# Greasy Helices, Picky Edges: Designing a Binder for SKP1-like Protein 7

Some target sites are pockets. This one is a surface built mostly from helices, where aromatic and aliphatic side chains sit among polar and charged ones. A binder has to cover the greasy parts without leaving the polar parts unsatisfied.

The target is SKP1-like protein 7 from Arabidopsis, a relative of the SKP1 adaptor found in ubiquitin ligases. The binder is a 64-residue miniprotein. Nobody has measured binding here: every structure and every outcome below is a computed prediction.

Target sequence: MSTKKIMLKSSDGKMFEIEEETARQCQTIAHMIEAECTDNVIPVSNVTSEILEMVIEYCNKHHVDAANPCSDEDLKKWDKEFMEKDQYTIFHLMNAAYDLHIKSLLALAYQTVADMVNDNKWAFE

Starting design: QLEGYSEEDREALSLAFRIYDFFIRFFFRARNGNPEALEEVRFLESVRDKRSYEFLEIFRELNQ

Structure prediction before any mutation:
């Protein structure tokens, strides 16, 4: 039952330890795990430590544990609060989600930008 | 490539292009205070079309 932990290395060199199950939500990372036998450190070359920390936080929250399921409504509220970030941060989260193939995070970031543009909160003009 | 696209697909694709165009403009306006902003503009311009079509596939999954 014990899951293996893996190490992710951000583009600025910081190391993050996560559960392998959480990392498998990222298609790119899952492929790296399966393709490489030396599974100690997986570089995430285009993601700074600040953004990678947010990505991991998202993935941990969305990792469904049968012992602690989160309701759909609670998760939607969490997602909304998680996306209360500036334009620069949302942009980098979009790129990270794209590069790591985290479809749910990418869609969340896309919807956030569309909503902000429609509400004129960001100077879209 | 637009053959066979529904109106919903075209709308999603249009939104994806608008999101990338928004960030292209965002970084272009920031260029004088951020020397790397023009690199972001060039990058976004180079990937906008491909990534917009890839967003369309993800958007379809979300609406199922």
């Amino acid at each position: 039952m014990s899951t293996k932990k893996i190490m992710l290395k951000s583009s600025d060199g910081k190391m993050f330890e996560i559960e392998e199950e959480t990392a498998r939500q990222c298609q790119t990372i899952a492929h790296m795990i399966e393709a490489e036998c030396t599974d100690n450190v997986i570089p995430v070359s285009n993601v700074t430590s600040e953004i990678l920390e947010m990505v991991i936080e998202y993935c941990n929250k969305h990792h469904v544990d049968a012992a602690n399921p989160c309701s759909d409504e609670d998760l939607k509220k969490w997602d909304k609060e998680f996306m209360e970030k500036d334009q620069y941060t949302i942009f980098h989260l979009m790129n990270a989600a794209y590069d790591l193939h985290i479809k749910s995070l990418l869609a969340l970031a896309y919807q956030t930008v569309a909503d902000m543009v429609n509400d004129n909160k960001w100077a879209f003009e | 490539q637009l053959e066979g696209y529904s109106e919903e697909d075209r709308e999603a694709l249009s939104l994806a292009f608008r999101i990338y165009d928004f960030f292209i403009r965002f970084f272009f306006r920031a260029r004088n205070g951020n020397p790397e902003a023009l690199e972001e503009v060039r990058f976004l311009e180079s990937v906008r079309d491909k990534r917009s079509y890839e967003f369309l596939e993800i958007f379809r999954e979300l609406n199922q």

Two binder helices meet the target in the starting model. Helix 1 brings a row of phenylalanines to the target's Phe91, Met94, Val113, Val117, Trp122 and Phe124. Helix 2 is more mixed: Arg51 and Glu54 hydrogen-bond to the target's Asn95 and Tyr98, and Glu61 forms a salt bridge with its Lys103. Each mutant below is compared with the current lead, which at first is this design.

## 1. L15K + F26L + F55L

What would you expect L15K + F26L + F55L to do to the strength of binding, if anything?

Result: Probably weaken it, and by a lot. In the lead, Phe26 touches the target's Gln87 and Phe55 its Tyr110, while Leu15 has no steady contact. The mutant yields no reliable pose, so there are no new contacts to explain the drop, and the three replacements can't be separated.

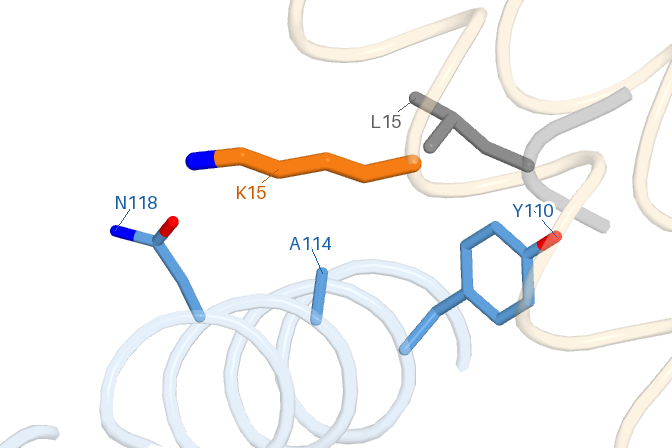
Close-up of L15K, with the old side chain gray, the new one orange, and the target's Tyr110, Ala114 and Asn118 blue. In every panel, a dashed line is a polar contact in that particular model; the text goes by what most predictions agree on, which may be fewer bonds.

## 2. F22V + R25Y + E54Q

Is the F22V + R25Y + E54Q mutant expected to keep, gain or lose binding to the target?

Result: Likely to lose much of it. Phe22 on helix 1 covers the target's Val117, Trp122 and Phe124, and Arg25 grazes Phe124. On helix 2, Glu54 hydrogen-bonds to the target's Tyr98. Again the model settles on no dependable pose. Valine offers less surface than phenylalanine, which may contribute, but the blame stays shared.

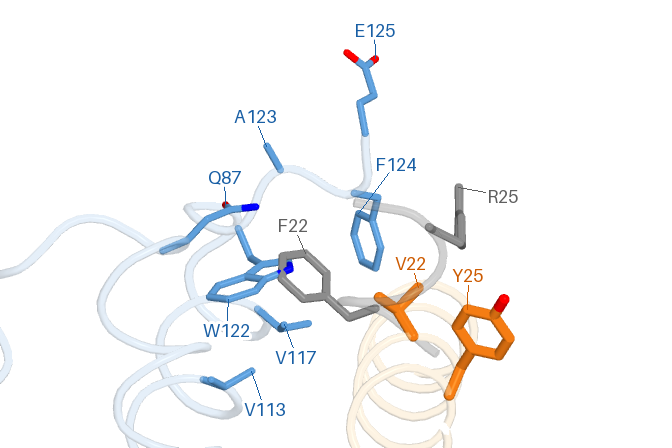
Close-up of F22V and R25Y near the target's Gln87, Val113, Val117, Trp122, Ala123, Phe124 and Glu125.

## 3. F26L + A30R + E40Y

Will the target be bound less tightly after F26L + A30R + E40Y?

Result: No, much more tightly, by prediction. All three replacements carry forward. Leu26 keeps the target's Gln87 and adds Tyr88, which Arg30 also brushes. On helix 2, Tyr40 keeps Glu40's contact with the target's Phe91 and adds His92. Ile19 loses Met94 along the way. An aromatic ring plausibly suits Phe91 better than a charged side chain, though the gain belongs to the trio.

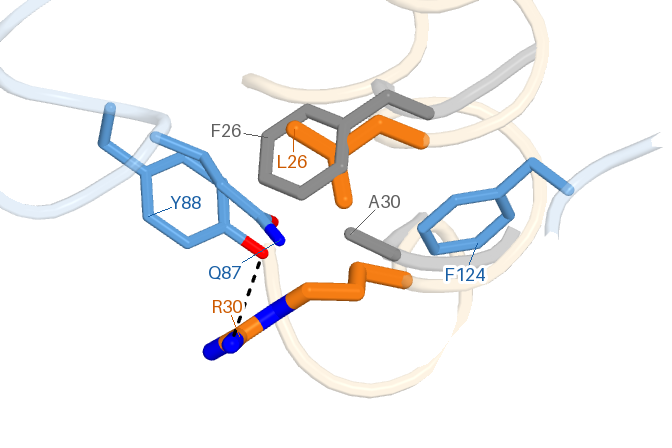
Close-up of F26L and A30R beside the target's Gln87, Tyr88 and Phe124.

## 4. R18F

R18F: keep or toss, binding-wise?

Result: Either; predicted binding is about the same, so the current lead stays. Arg18, on helix 1, hydrogen-bonds to the target's Asn118. Phe18 gives that up and rests against the target's Val117 instead. One reading is that a new apolar contact roughly pays for a lost polar one.

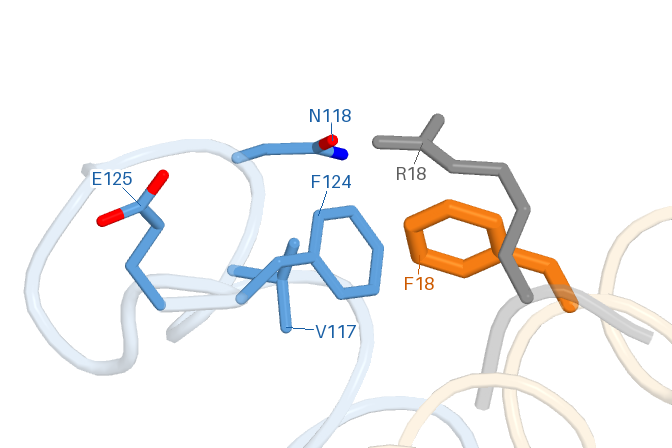
Close-up of R18F near the target's Val117, Asn118, Phe124 and Glu125.

## 5. F23I + L26I + F27H

Would swapping the current lead for the F23I + L26I + F27H mutant improve our predicted hit?

Result: No, a large setback is expected. These helix 1 residues work side by side: Phe23 on the target's Phe91, Met94 and Val113, Leu26 on Gln87 and Tyr88, Phe27 on Tyr88 and Phe91. The mutant has no trustworthy pose. Two aromatic rings are gone from a largely apolar patch, a plausible cause, but the trial doesn't say which replacement matters most.

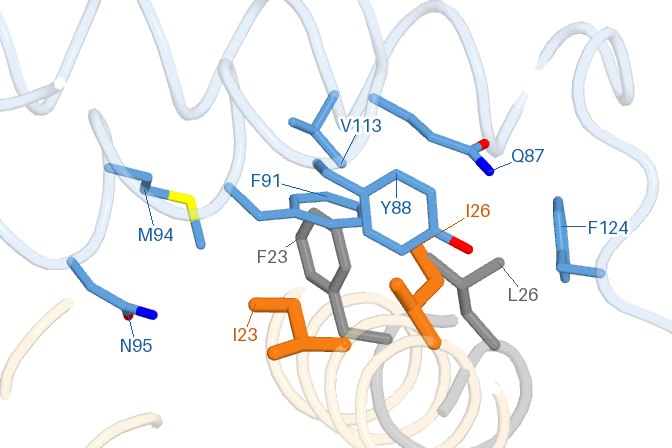
Close-up of F23I and L26I with the target's Gln87, Tyr88, Phe91, Met94, Asn95, Val113 and Phe124.

## 6. F43T + F55T + L62M

What would you expect F43T + F55T + L62M, all on helix 2, to do to the strength of binding?

Result: Probably weaken it. Thr43 loses Phe43's faint contact with the target's Asn95. Thr55 stays on the target's Tyr110 and even gains a hydrogen bond to it. Met62 trades a light touch on Ala107 for contact with Lys103, and the binder's Phe59 picks up Ala107 and Tyr110. On contacts alone this looks no poorer, so the list doesn't explain the decline.

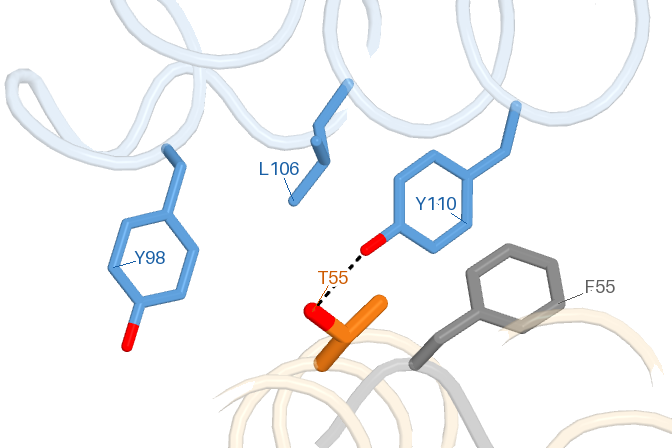
Close-up of F55T beside the target's Tyr98, Leu106 and Tyr110.

## 7. I19V

Is the I19V mutant expected to keep, gain or lose binding to the target?

Result: Likely to gain binding, so Val19 joins the current lead. Ile19 on helix 1 touches the target's Tyr110 and Val113. Val19 holds both and also meets Met94. Nearby, the binder's Leu15 now reaches Tyr110 and Phe55 reaches Ala107. The slightly smaller side chain may let the helices settle closer, an inference from these extra contacts.

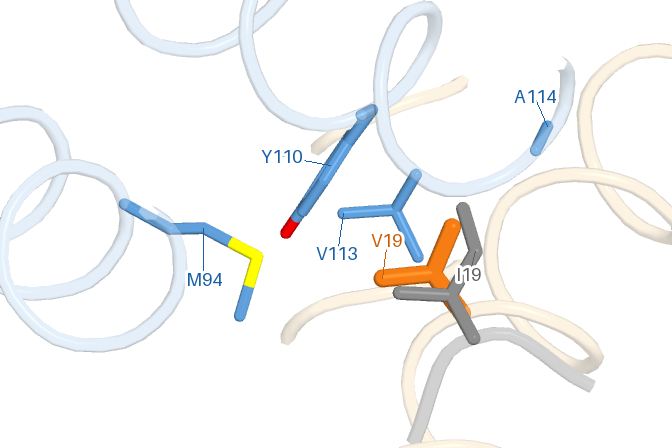
Close-up of I19V with the target's Met94, Tyr110, Val113 and Ala114.

## 8. R25Y + F27W + R51N

Will the target be bound less tightly after R25Y + F27W + R51N?

Result: Yes, far less tightly, according to the model. Arg25 lies against the target's Phe124, Phe27 against Tyr88 and Phe91, and Arg51 combines a hydrogen bond to Asn95 with contact on Tyr98. No firm pose survives. Asparagine is shorter and uncharged, so it may not replace Arg51's double role, but the other two replacements could be equally at fault.

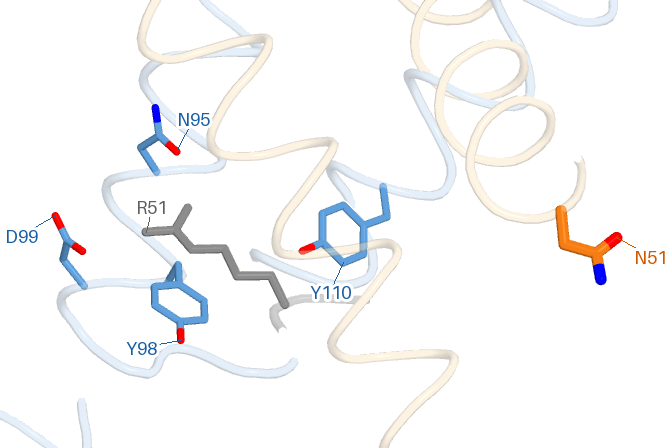
Close-up of R51N, laid onto the earlier design's pose, near the target's Asn95, Tyr98, Asp99 and Tyr110.

## 9. E61D

E61D: keep or toss, binding-wise?

Result: Either; binding is predicted to be about unchanged, and the current lead stays. Glu61 on helix 2 forms a salt bridge with the target's Lys103, and Asp61 forms it too. The negative charge is kept, which probably matters more here than the side chain's length.

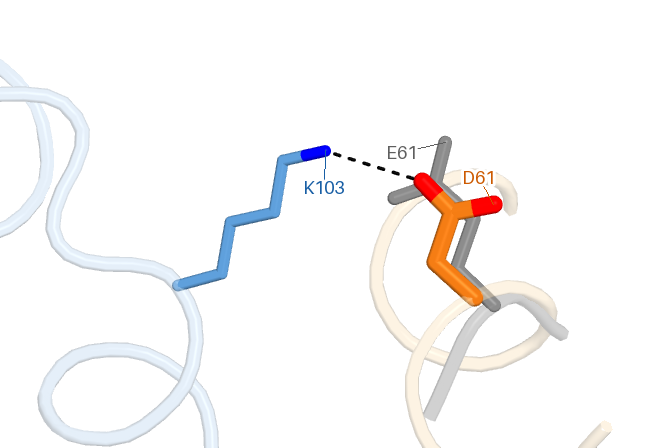
Close-up of E61D facing the target's Lys103.

## 10. R30I

Would swapping the current lead for the R30I mutant improve our predicted hit?

Result: No, a large setback. In the current lead, Arg30 near the end of helix 1 hydrogen-bonds to the target's Tyr88. Ile30 can't form that bond through its side chain and only grazes the tyrosine. The pose shifts as well, and the binder loses Leu15's contact with Tyr110 and Arg25's with Phe124. The lost polar partner is a likely reason.

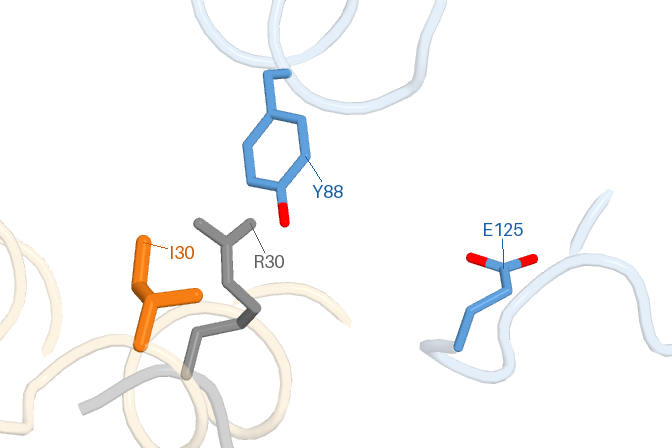
Close-up of R30I beside the target's Tyr88 and Glu125.

## 11. R51Y

What would you expect R51Y to do to the strength of binding, if anything?

Result: Probably weaken it severely. Tyr51 still lies against the target's Tyr98, but Arg51's hydrogen bond to Asn95 is gone. Val19's new contact with the target's Ala114 doesn't make up for it. Since this replacement is made alone, the loss can be pinned on position 51, and the missing hydrogen bond is the likeliest culprit.

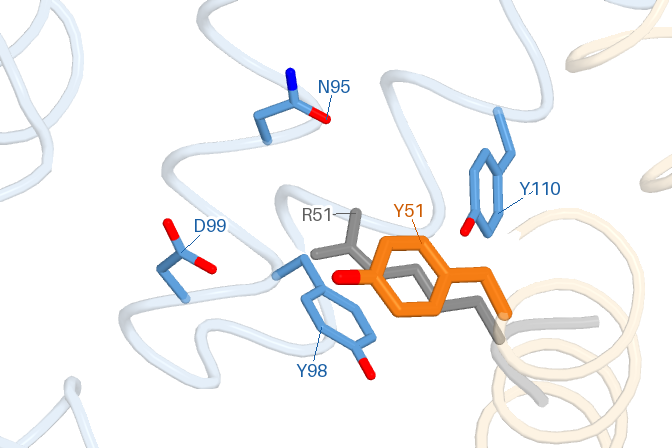
Close-up of R51Y with the target's Asn95, Tyr98, Asp99 and Tyr110.

## 12. L26K

Is the L26K mutant expected to keep, gain or lose binding to the target?

Result: Likely to lose some. Leu26 touches the target's Gln87, Tyr88 and Phe124. Lys26 keeps the first two and gains a hydrogen bond to Gln87, but leaves Phe124. The binder's Arg29 also loses Phe124, and Phe22 loses Val113. A charged side chain seems a poor trade for an apolar one here, even with the added hydrogen bond.

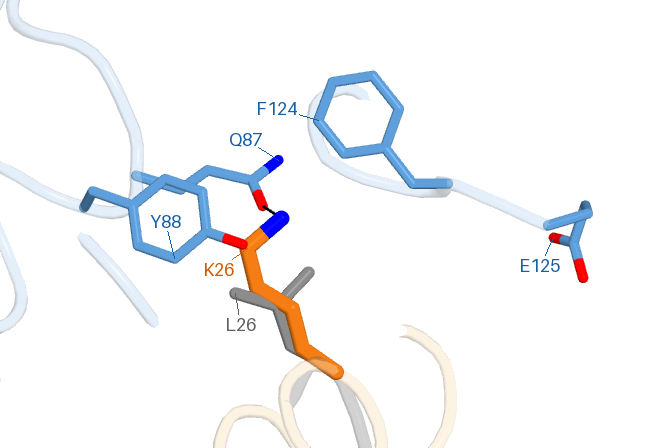
Close-up of L26K near the target's Gln87, Tyr88, Phe124 and Glu125.

## 13. F22L

Will the target be bound less tightly after F22L?

Result: Yes, far less tightly, by prediction. Phe22 spans the target's Gln87, Val113, Val117, Trp122 and Phe124; Leu22 holds only Trp122. Phe23 and Leu26 gain Trp122, yet Arg25 and Leu26 lose Phe124, and Tyr20 loses its hydrogen bond to Tyr110. Leucine is still apolar, so the missing size and aromatic ring probably hurt.

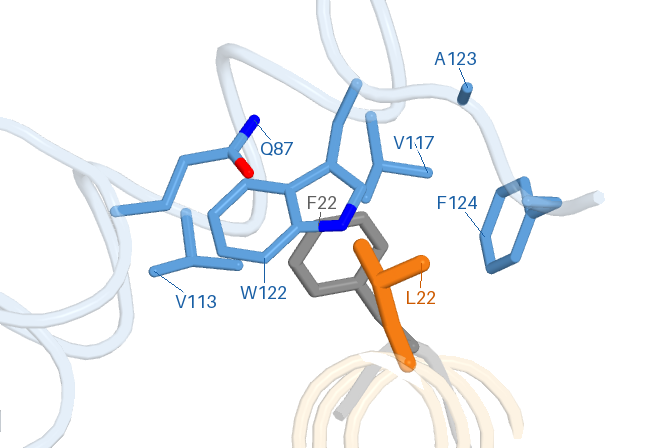
Close-up of F22L among the target's Gln87, Val113, Val117, Trp122, Ala123 and Phe124.

## 14. F27A + E54V + I58W

F27A + E54V + I58W: keep or toss, binding-wise?

Result: Toss; binding is expected to worsen greatly. Ala27 abandons the target's Tyr88 and Phe91, and Val54 loses the hydrogen bond to Tyr98. Trp58 does add His101 and Leu106 to Ile58's contact with Lys103, but the binder's Leu15 and Tyr20 let go of Tyr110. Alanine's small size likely leaves a gap, though the three effects remain tangled.

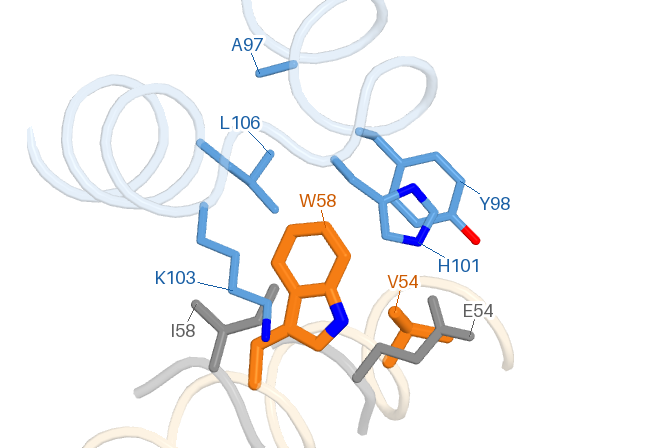
Close-up of E54V and I58W with the target's Ala97, Tyr98, His101, Lys103 and Leu106.

## 15. R18F, with Val19 in place

Would swapping the current lead for the R18F mutant improve our predicted hit, now that residue 19 is valine?

Result: Yes, an improvement, and Phe18 is carried forward. Arg18 only skims the target's Asn118 in this lead, whereas Phe18 covers Ala114 and Val117. In trial 4, with Ile19, the same replacement cost a hydrogen bond and reached only Val117. Less to lose and more apolar contact to gain may explain the difference.

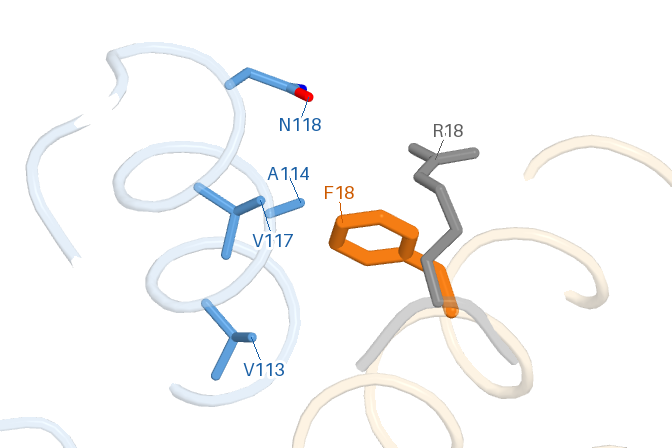
Close-up of R18F beside the target's Val113, Ala114, Val117 and Asn118.

## 16. F43W

What would you expect F43W to do to the strength of binding, if anything?

Result: Probably nothing much, so the current lead stays. Phe43 on helix 2 lightly meets the target's Asn95. The larger Trp43 makes fuller contact there and adds Phe91, yet the prediction hardly moves. The contacts don't say why the extra coverage fails to help.

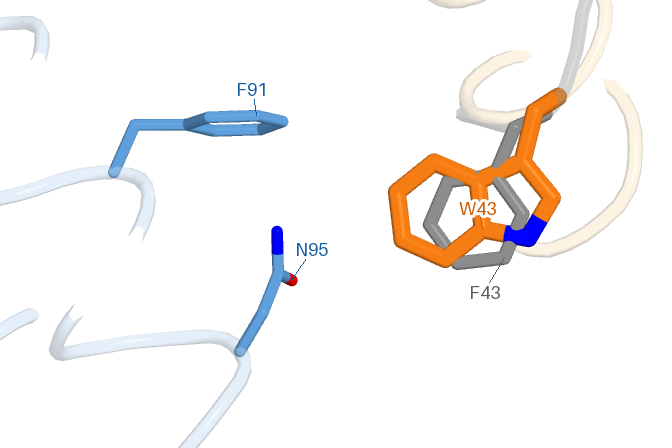
Close-up of F43W near the target's Phe91 and Asn95.

## 17. A37Y + E54D + I58V

Is the A37Y + E54D + I58V mutant expected to keep, gain or lose binding to the target?

Result: Likely to lose a great deal. Ala37 makes no steady contact, Glu54 hydrogen-bonds to the target's Tyr98, and Ile58 touches Lys103. The mutant has no pose worth reading. Asp54 keeps the charge on a shorter side chain, but nothing here isolates its effect.

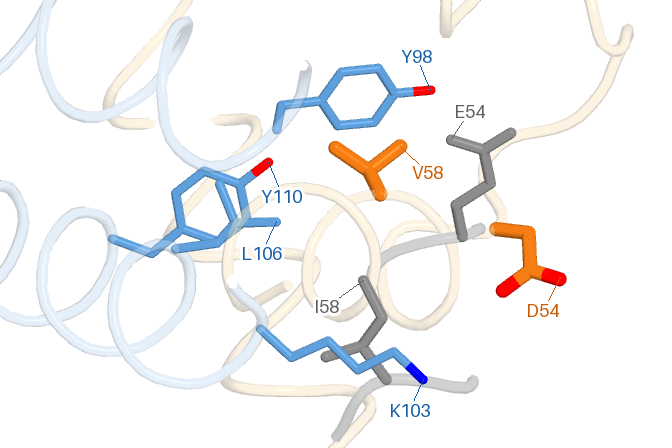
Close-up of E54D and I58V, laid onto the earlier design's pose, with the target's Tyr98, Lys103, Leu106 and Tyr110.

## The best design

The overall best is the lead from trial 15, carrying R18F, I19V, F26L, A30R and E40Y. It is predicted to bind far better than the starting design, with a confidently modelled interface.

Final design: QLEGYSEEDREALSLAFFVYDFFIRLFFRRRNGNPEALEYVRFLESVRDKRSYEFLEIFRELNQ

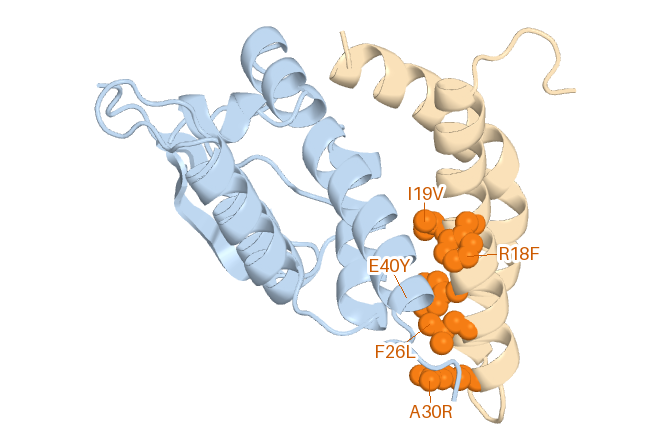
The whole final complex, with the target pale blue, the binder pale orange, and the side chains that differ from the start shown as orange spheres.

## What this target wants from a binder

The predictions favor an apolar, largely aromatic helix 1. Position 22 has the clearest case: it wants phenylalanine against the target's Val113, Val117, Trp122 and Phe124, and leucine alone is costly. Phe23 and Phe27 look important too, but were only replaced in company. Position 26 favors leucine over lysine, position 19 valine over isoleucine, and position 18 phenylalanine once Val19 is present.

Polar anchors matter at the edges. Keep Arg30 for the target's Tyr88 and Arg51 for Asn95 and Tyr98; single replacements at both are predicted to be very damaging. At position 61, either acid serves Lys103. Glu54 is best left alone, since every mutant that changed it fared far worse, though always alongside other replacements. Tyr40 came in with a successful trio, so its own share is unknown.

Avoid shrinking Phe22, putting a charge at position 26, or trading the arginines at 30 and 51 for side chains that lose their hydrogen bonds. And don't judge by contact alone: Trp43 touches more of the target and is predicted to gain nothing.